Mutating a minibinder against the NIP7 pre-PUA domain

The surface this binder covered was an exposed β-strand edge, with hydrophobic side chains beside it and charged residues around the rim. It belongs to the 60S ribosome subunit biogenesis protein NIP7 pre-PUA domain-containing protein. All structures and binding effects here were computed rather than measured, so they may be mistaken.

Target sequence: MKRIKSRDVYAMLEYYGIKKRINAIFFVTEGGKVFMIPEYIDIPAKIYSVGLCIGKIEKEGFRFTIEGAQIFYNLATKQILELNDEQLYDWVRGINTKVNVKDGYYILKYKDDIVGGGKVKNGVLWNFVKKNRRIKKL

Starting 92-residue minibinder: MKTYEKKENFFDYEEKIAGYSKNISKEKFEEVLDFIVDNLSEEIRKFIEKKEKKGEKAEFILFIPEFPDIVVKVKFDEKTLKLEFYKDEEEN

Folding the sequences together gives this model.
Amino acid sequence: MKRIKSRDVYAMLEYYGIKKRINAIFFVTEGGKVFMIPEYIDIPAKIYSVGLCIGKIEKEGFRFTIEGAQIFYNLATKQILELNDEQLYDWVRGINTKVNVKDGYYILKYKDDIVGGGKVKNGVLWNFVKKNRRIKKL
Amino acid sequence: MKTYEKKENFFDYEEKIAGYSKNISKEKFEEVLDFIVDNLSEEIRKFIEKKEKKGEKAEFILFIPEFPDIVVKVKFDEKTLKLEFYKDEEEN
């Protein structure tokens, strides 16, 4: 795990139309997981900070985690995919679902909820939600 | 990556395994671990409990201003708490 420059993170986030920055430092794992630690002005009053995984760097782009999507949704201006009831049902069950959008990476929204980040390829939304044990047996 | 394993009783968890990068001496690893055990155990527990209520694994990092060149990755899965220690060297 090593520190990554904020400018390199935000270069990837521009894909989602994210132009405003959140004051933070970033780390990346060898596997491409990006962790974000918000910077606070009164750091001397704290003995620690927590960093959450906001997404993963993949060959074809940056994929948000649910945490990253929730943090950055209000700054995003594109690559937002609204799921209908059937698509949400598939999504929460770990099932790939058909979608009618161009290939790429998306923040996934259902009504007022941000439910994750995903990849669309050939009209299919690929699922990265944590799988249930029962699904693994099928 | 080199791994030190140390069994600690973190609250009610069966605590296992502290990892480190090859850039961290054993003495520094033990110093940072002692600080975490003494000062941050309750905060780590709170994060783990929040994730467990949602049926989720806990994975996050700690930044400790007293050790600004160290970052700690925390992972809790299957009743095992892992701490991995990373130091920026030439890859900053």

In the starting model, the binder's third strand paired with the target's edge at Ser49 and Gly51, while its first helix lay over target Ile47, Tyr48 and Val50. Each trial mutated the best design so far, which I'll call the reference.

Trial 1 changed binder Tyr86, which rested on target Met1 from the fifth strand, to Gly. In this variant, predicted binding was weaker than in the reference. No reliable docked arrangement emerged. Glycine probably both removed the packing surface and loosened the strand.

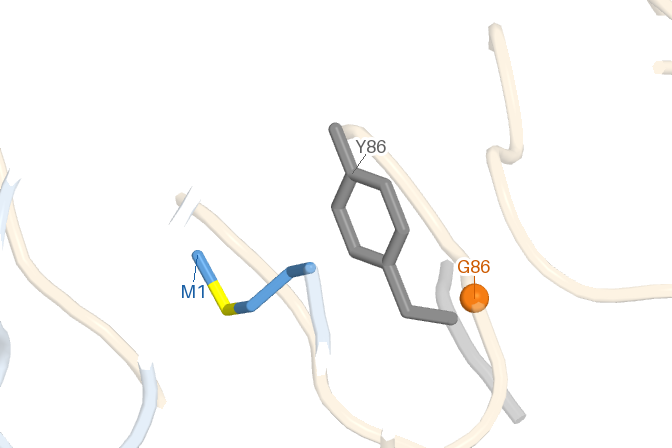
Binder Tyr86 to Gly near target Met1, overlaid on the reference pose, with the old side chain gray, the new residue orange and the target's residues blue. Each close-up shows one of several predicted models, with close polar atoms joined by dashes; the description keeps to bonds found in a majority of the models.

Trial 2 changed binder Glu43 to Met, Lys73 to Gln and Asp88 to Asn. Glu43 had lain against target Tyr48 and Lys73 against Met1, while Asp88 grazed Arg3 and Phe27. It would seem that these mutations left predicted affinity far higher, and the variant became the reference. Met43 and Gln73 kept the same partners, and Asn88 hydrogen bonded to target Arg3. That bond may have helped, as may methionine's greasier surface against an aromatic ring, but no mutation was tested alone.

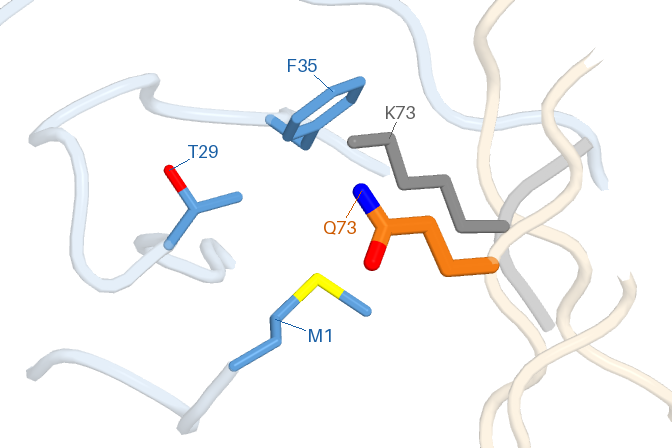
Binder Lys73 to Gln, with target Met1, Thr29 and Phe35.

Trial 3 changed binder Ile61 to Thr, Phe63 to Trp and Tyr86 to Phe. Ile61 had nestled among target Met1, Phe27, Phe35 and Ile37, with a backbone hydrogen bond to Gly51. Phe63 had bonded likewise to target Ser49, and Tyr86 touched Met1. What followed for predicted binding was severe impairment. The binder could not be placed with confidence. A polar threonine in a hydrophobic patch is one suspect, and the bulk of tryptophan another.

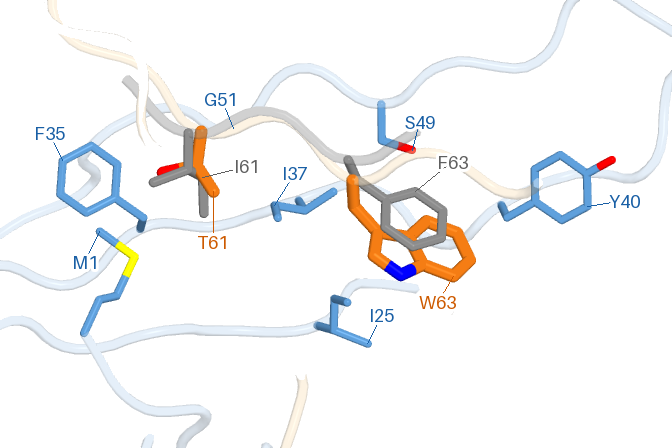
Binder Ile61 to Thr and Phe63 to Trp, with target residues including Phe35, Ile37, Ser49 and Gly51.

Trial 4 changed binder Phe63 to Leu and Glu90 to Lys. Phe63 had paired with the backbone of target Ser49, and Glu90 leaned on Arg3 from a loop. The takeaway was that predicted binding improved, so both mutations were carried forward. Leu63 kept the backbone bond and added packing against target Ile37. Lys90 only brushed target Arg3, while binder Glu91 settled against Arg3 and Lys5, and binder Glu56 came near target Glu67. Leucine may have fitted beside the strand better than a rigid ring, though the loop changes could also have contributed.

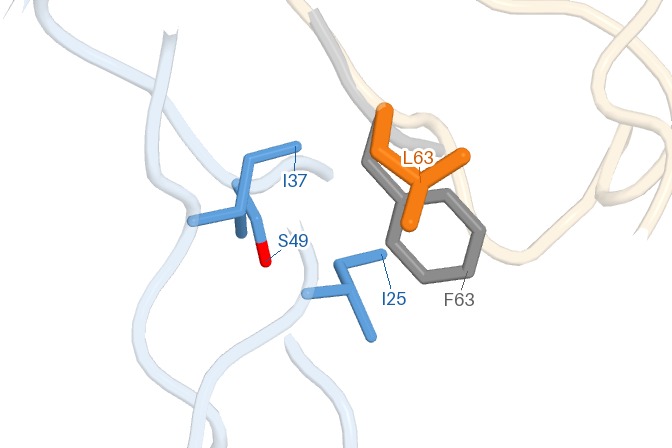
Binder Phe63 to Leu, with target Ile25, Ile37 and Ser49.

Trial 5 changed binder Phe60 to Tyr, Leu63 to Glu and Tyr86 to Ser. The old residues had contacted target Val50, Ile37 and Met1, respectively. In this variant, the modelled hold on the target was far weaker than in the reference. No dependable complex was found. All three mutations added polarity against nonpolar partners, which probably made burial costly.

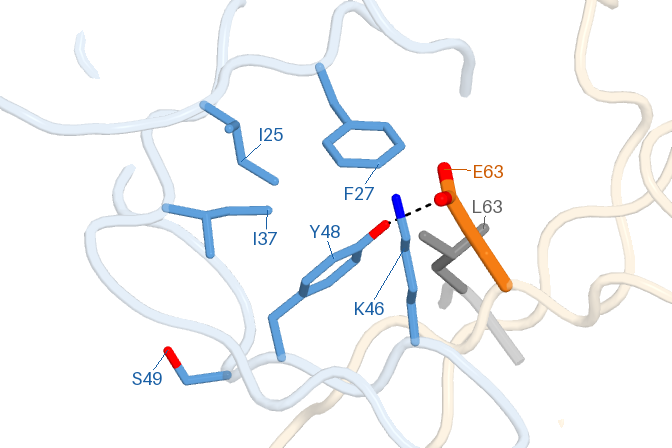
Binder Leu63 to Glu, with target residues including Ile25, Phe27, Ile37 and Ser49.

Trial 6 changed binder Lys50, a first-helix residue with no lasting target contact, to Arg. This seemed to leave computed affinity about where it was, and the reference stayed. Arginine found no steady partner either, so swapping one positive side chain for another presumably changed little.

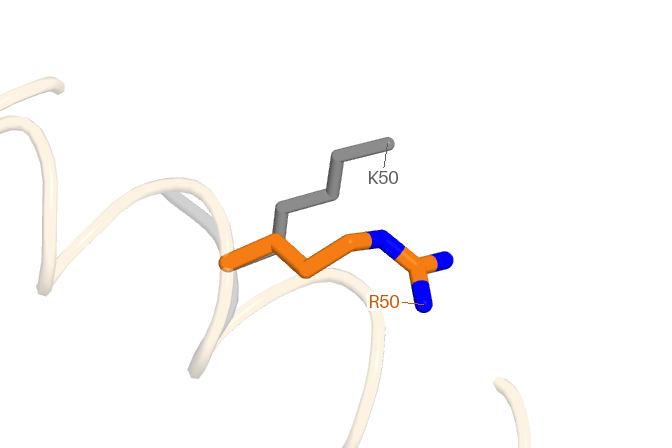
Binder Lys50 to Arg, with no target residue near enough to draw.

Trial 7 changed binder Ile61, seated against target Met1, Phe27, Phe35, Ile37 and Gly51, to Met. The predicted consequence was a large impairment of binding. Met61 kept the backbone bond to target Gly51 and still touched Met1 and Phe35, but lost Phe27 and Ile37. Being hydrophobic was apparently not enough: branched isoleucine seems to have filled this patch in a way that a flexible, linear side chain could not.

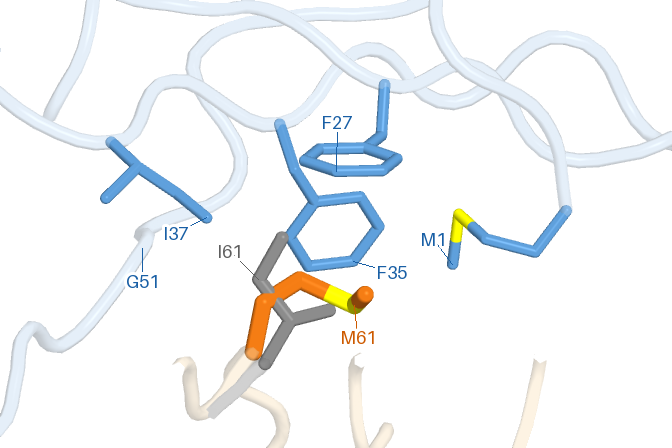
Binder Ile61 to Met, with target Met1, Phe27, Phe35, Ile37 and Gly51.

Trial 8 changed binder Glu56 to Tyr, Val71 to Tyr and Tyr86 to Ile. Glu56 had sat near the similarly charged target Glu67, Val71 against Phe27, and Tyr86 against Met1. The upshot was that modelled binding deteriorated sharply. The binder's placement became uncertain. Tyrosine may have crowded the space that valine occupied, or the ring at position 86 may have been missed, but these effects could not be separated.

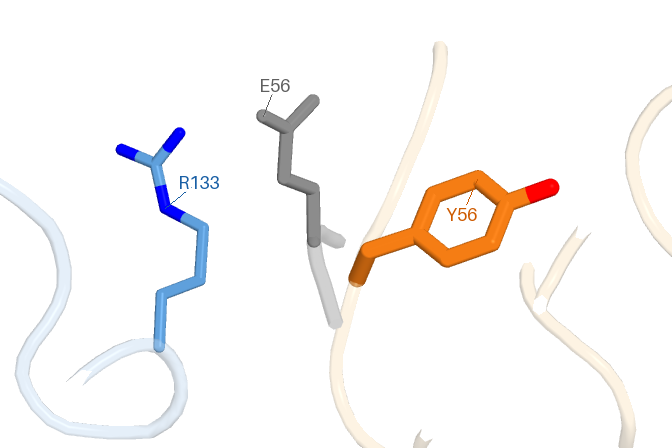
Binder Glu56 to Tyr near target Arg133, with the variant overlaid on the reference pose.

Trial 9 changed binder Met43 to Asn and Leu62 to Ala. Met43 had covered target Tyr48 and Val50, whereas Leu62 only skimmed that stretch. In this variant, the predicted association was far weaker than in the reference. There was no trustworthy pose to inspect. Short, polar asparagine probably covered those residues poorly, and trimming Leu62 may have disturbed the binder's own packing.

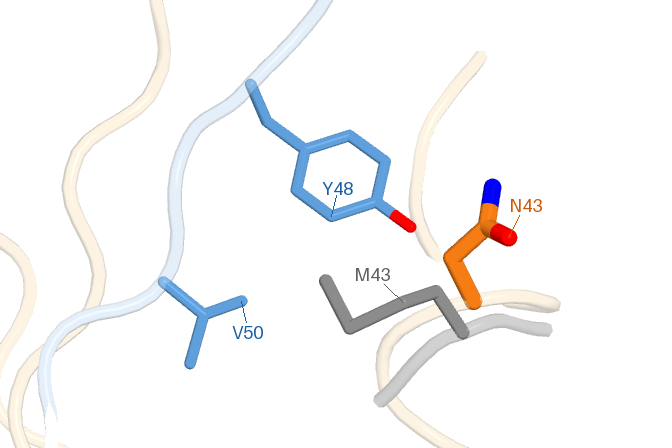
Binder Met43 to Asn near target Tyr48 and Val50, with the variant overlaid on the reference pose.

Trial 10 changed binder Glu56, the loop residue close to target Glu67, to Arg. It would seem that the charge reversal left expected affinity lower. Arg56 formed no salt bridge or other persistent contact, although binder Phe47 gained packing against target Val50. Removing a repulsion would ordinarily help, and the contacts did not explain the loss.

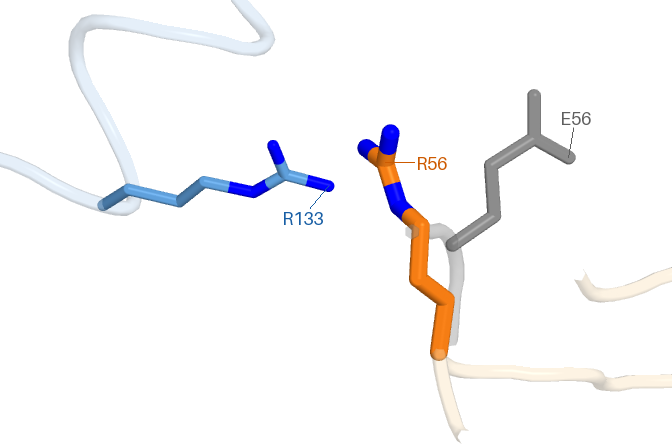
Binder Glu56 to Arg, with target Arg133.

Trial 11 changed binder Ile61, which filled the patch around target Phe27, Phe35 and Ile37, to Ser. What followed was a severe impairment of computed binding. No convincing bound structure remained. Small, polar serine likely left the patch unfilled, which agrees with the methionine result in suggesting a need for close nonpolar packing.

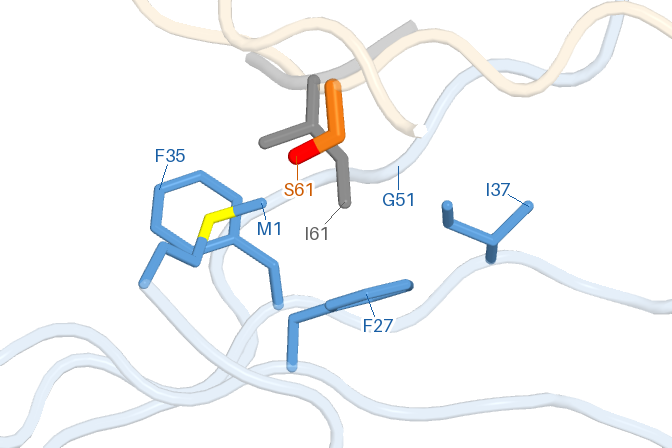
Binder Ile61 to Ser, with target Met1, Phe27, Phe35, Ile37 and Gly51.

Trial 12 changed binder Phe60 to Leu and Leu63 to Asn. Phe60 had pressed on target Val50, while Leu63 touched Ile37 and paired with Ser49. In short, predicted binding deteriorated greatly. The model could not settle on a complex. Asparagine is close to leucine in size, so its polarity is a plausible cause, but so is losing the ring at position 60.

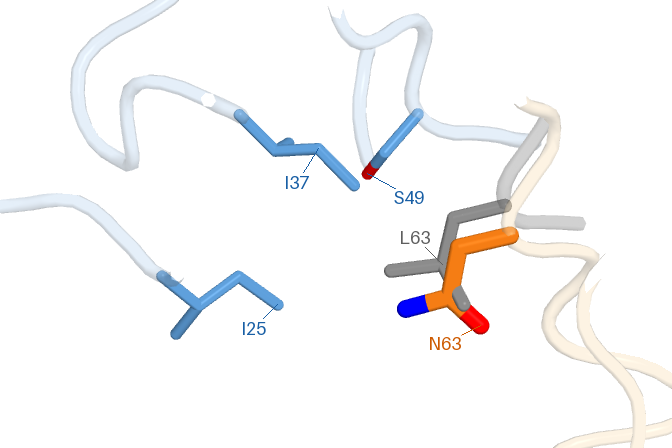
Binder Leu63 to Asn, with target Ile25, Ile37 and Ser49.

Trial 13 changed binder Leu63 to Glu and Gln73 to Leu. Their side chains had met target Ile37 and Met1, respectively. In this variant, computed binding was much weaker than in the reference. No reliable docking was obtained. Glu63 was shared with trial 5, which points to a penalty for charge beside target Ile37, although neither trial isolated it.

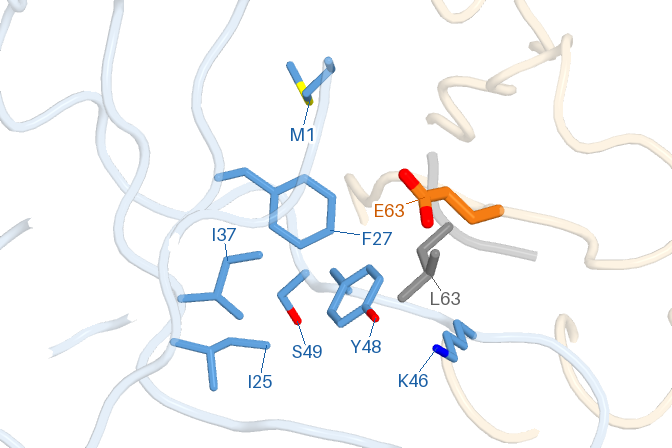
Binder Leu63 to Glu, with target residues including Met1, Ile25, Ile37 and Ser49.

Trial 14 changed binder Phe47 to Ala, Glu89 to Leu and Lys90 to Leu. Phe47 had reached from the first helix to target Leu52, and the two loop residues grazed Arg3. These mutations appeared to leave predicted affinity far lower. Ala47 made no steady contact, and the leucines still hardly reached target Arg3. Binder Glu91 also lost its contact with Arg3, binder Asn92 lost a backbone hydrogen bond to target Lys5, and binder Glu56 no longer sat near target Glu67. The missing ring and the altered tail could each have mattered.

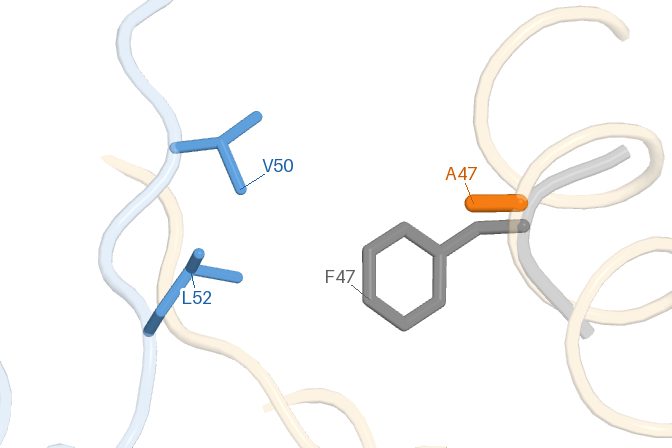
Binder Phe47 to Ala, with target Val50 and Leu52.

Trial 15 changed binder Pro65, which touched target Ile47 from the loop after the third strand, to Lys. What followed for predicted binding was enhancement, and this variant became the reference. Lys65 still lay against target Ile47, but now also paired with its backbone and hydrogen bonded to the backbone of Pro44. Proline has no amide hydrogen to donate, so replacing it probably let the strand pairing extend.

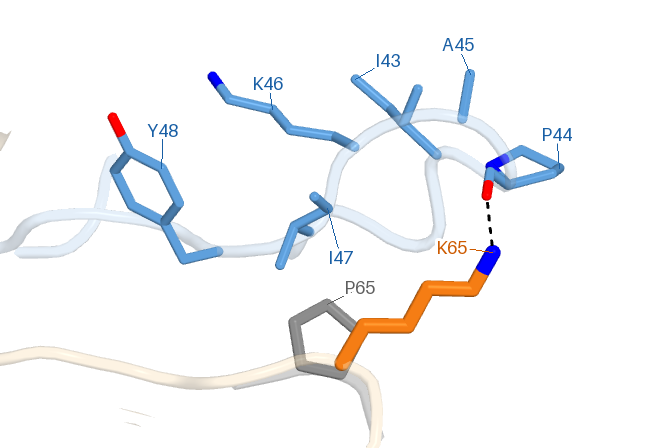
Binder Pro65 to Lys, with the target stretch from Ile43 to Tyr48.

Trial 16 changed binder Lys51 to Leu and Glu78 to Asp. Lys51 had formed a salt bridge with target Glu67, while Glu78 had no regular partner on the target. The takeaway was that predicted binding deteriorated. Leu51 only brushed target Leu52, and Asp78 grazed Ile135 and Lys136. Binder Phe47 and Glu56 gained packing against target Val50 and Glu67, respectively, but binder Lys57 approached the similarly charged target Lys33. Losing the salt bridge is a likely cause, though it was not tested separately.

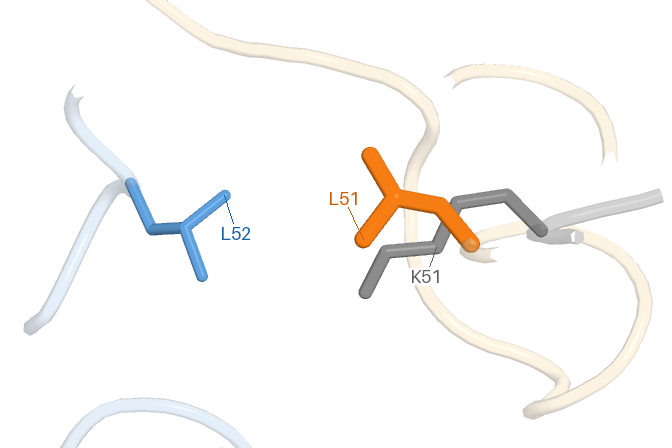
Binder Lys51 to Leu near target Leu52, with the reference binder overlaid on the variant's pose.

The best design overall came from trial 15. It carried Glu43 to Met, Phe63 to Leu, Pro65 to Lys, Lys73 to Gln, Asp88 to Asn and Glu90 to Lys. Its interface was modelled with confidence, and its predicted binding was far better than the starting design's.

Final sequence: MKTYEKKENFFDYEEKIAGYSKNISKEKFEEVLDFIVDNLSEMIRKFIEKKEKKGEKAEFILLIKEFPDIVVQVKFDEKTLKLEFYKNEKEN

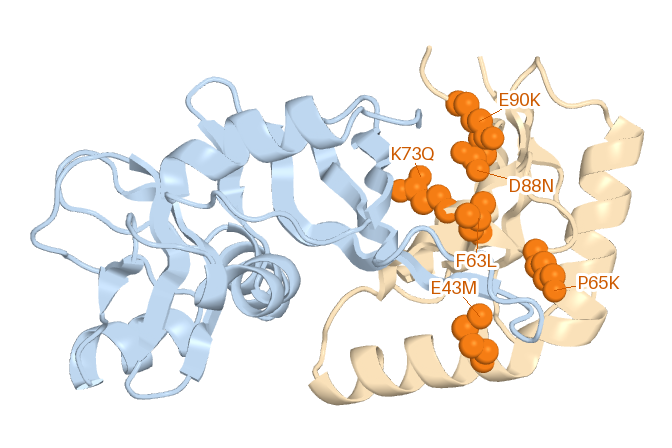
The whole final complex, with the target pale blue, the binder pale orange and the side chains that differ from the start as orange spheres.

For this target, the predictions favored a binder that paired backbone to backbone with target Gly51, Ser49 and Ile47, through binder positions 61, 63 and 65. They preferred isoleucine at 61, the clearest side-chain requirement, along with nonpolar leucine at 63 and a hydrogen bond donor such as lysine at 65.

Around that strand, they favored hydrophobic cover from binder Met43, Phe47 and Phe60 over target Tyr48, Leu52 and Val50, with compact Val71 and aromatic Tyr86 near target Met1. At the rim, the best model kept salt bridges from binder Lys51 to target Glu67 and from the untested binder Glu59 to target Lys33, plus a hydrogen bond from binder Asn88 to target Arg3. Single mutations argued against methionine or serine at 61, glycine at 86 and arginine at 56. Less directly, combined mutations argued against polar residues at 63, a bulky ring at 71, and trimming the helix's hydrophobic face.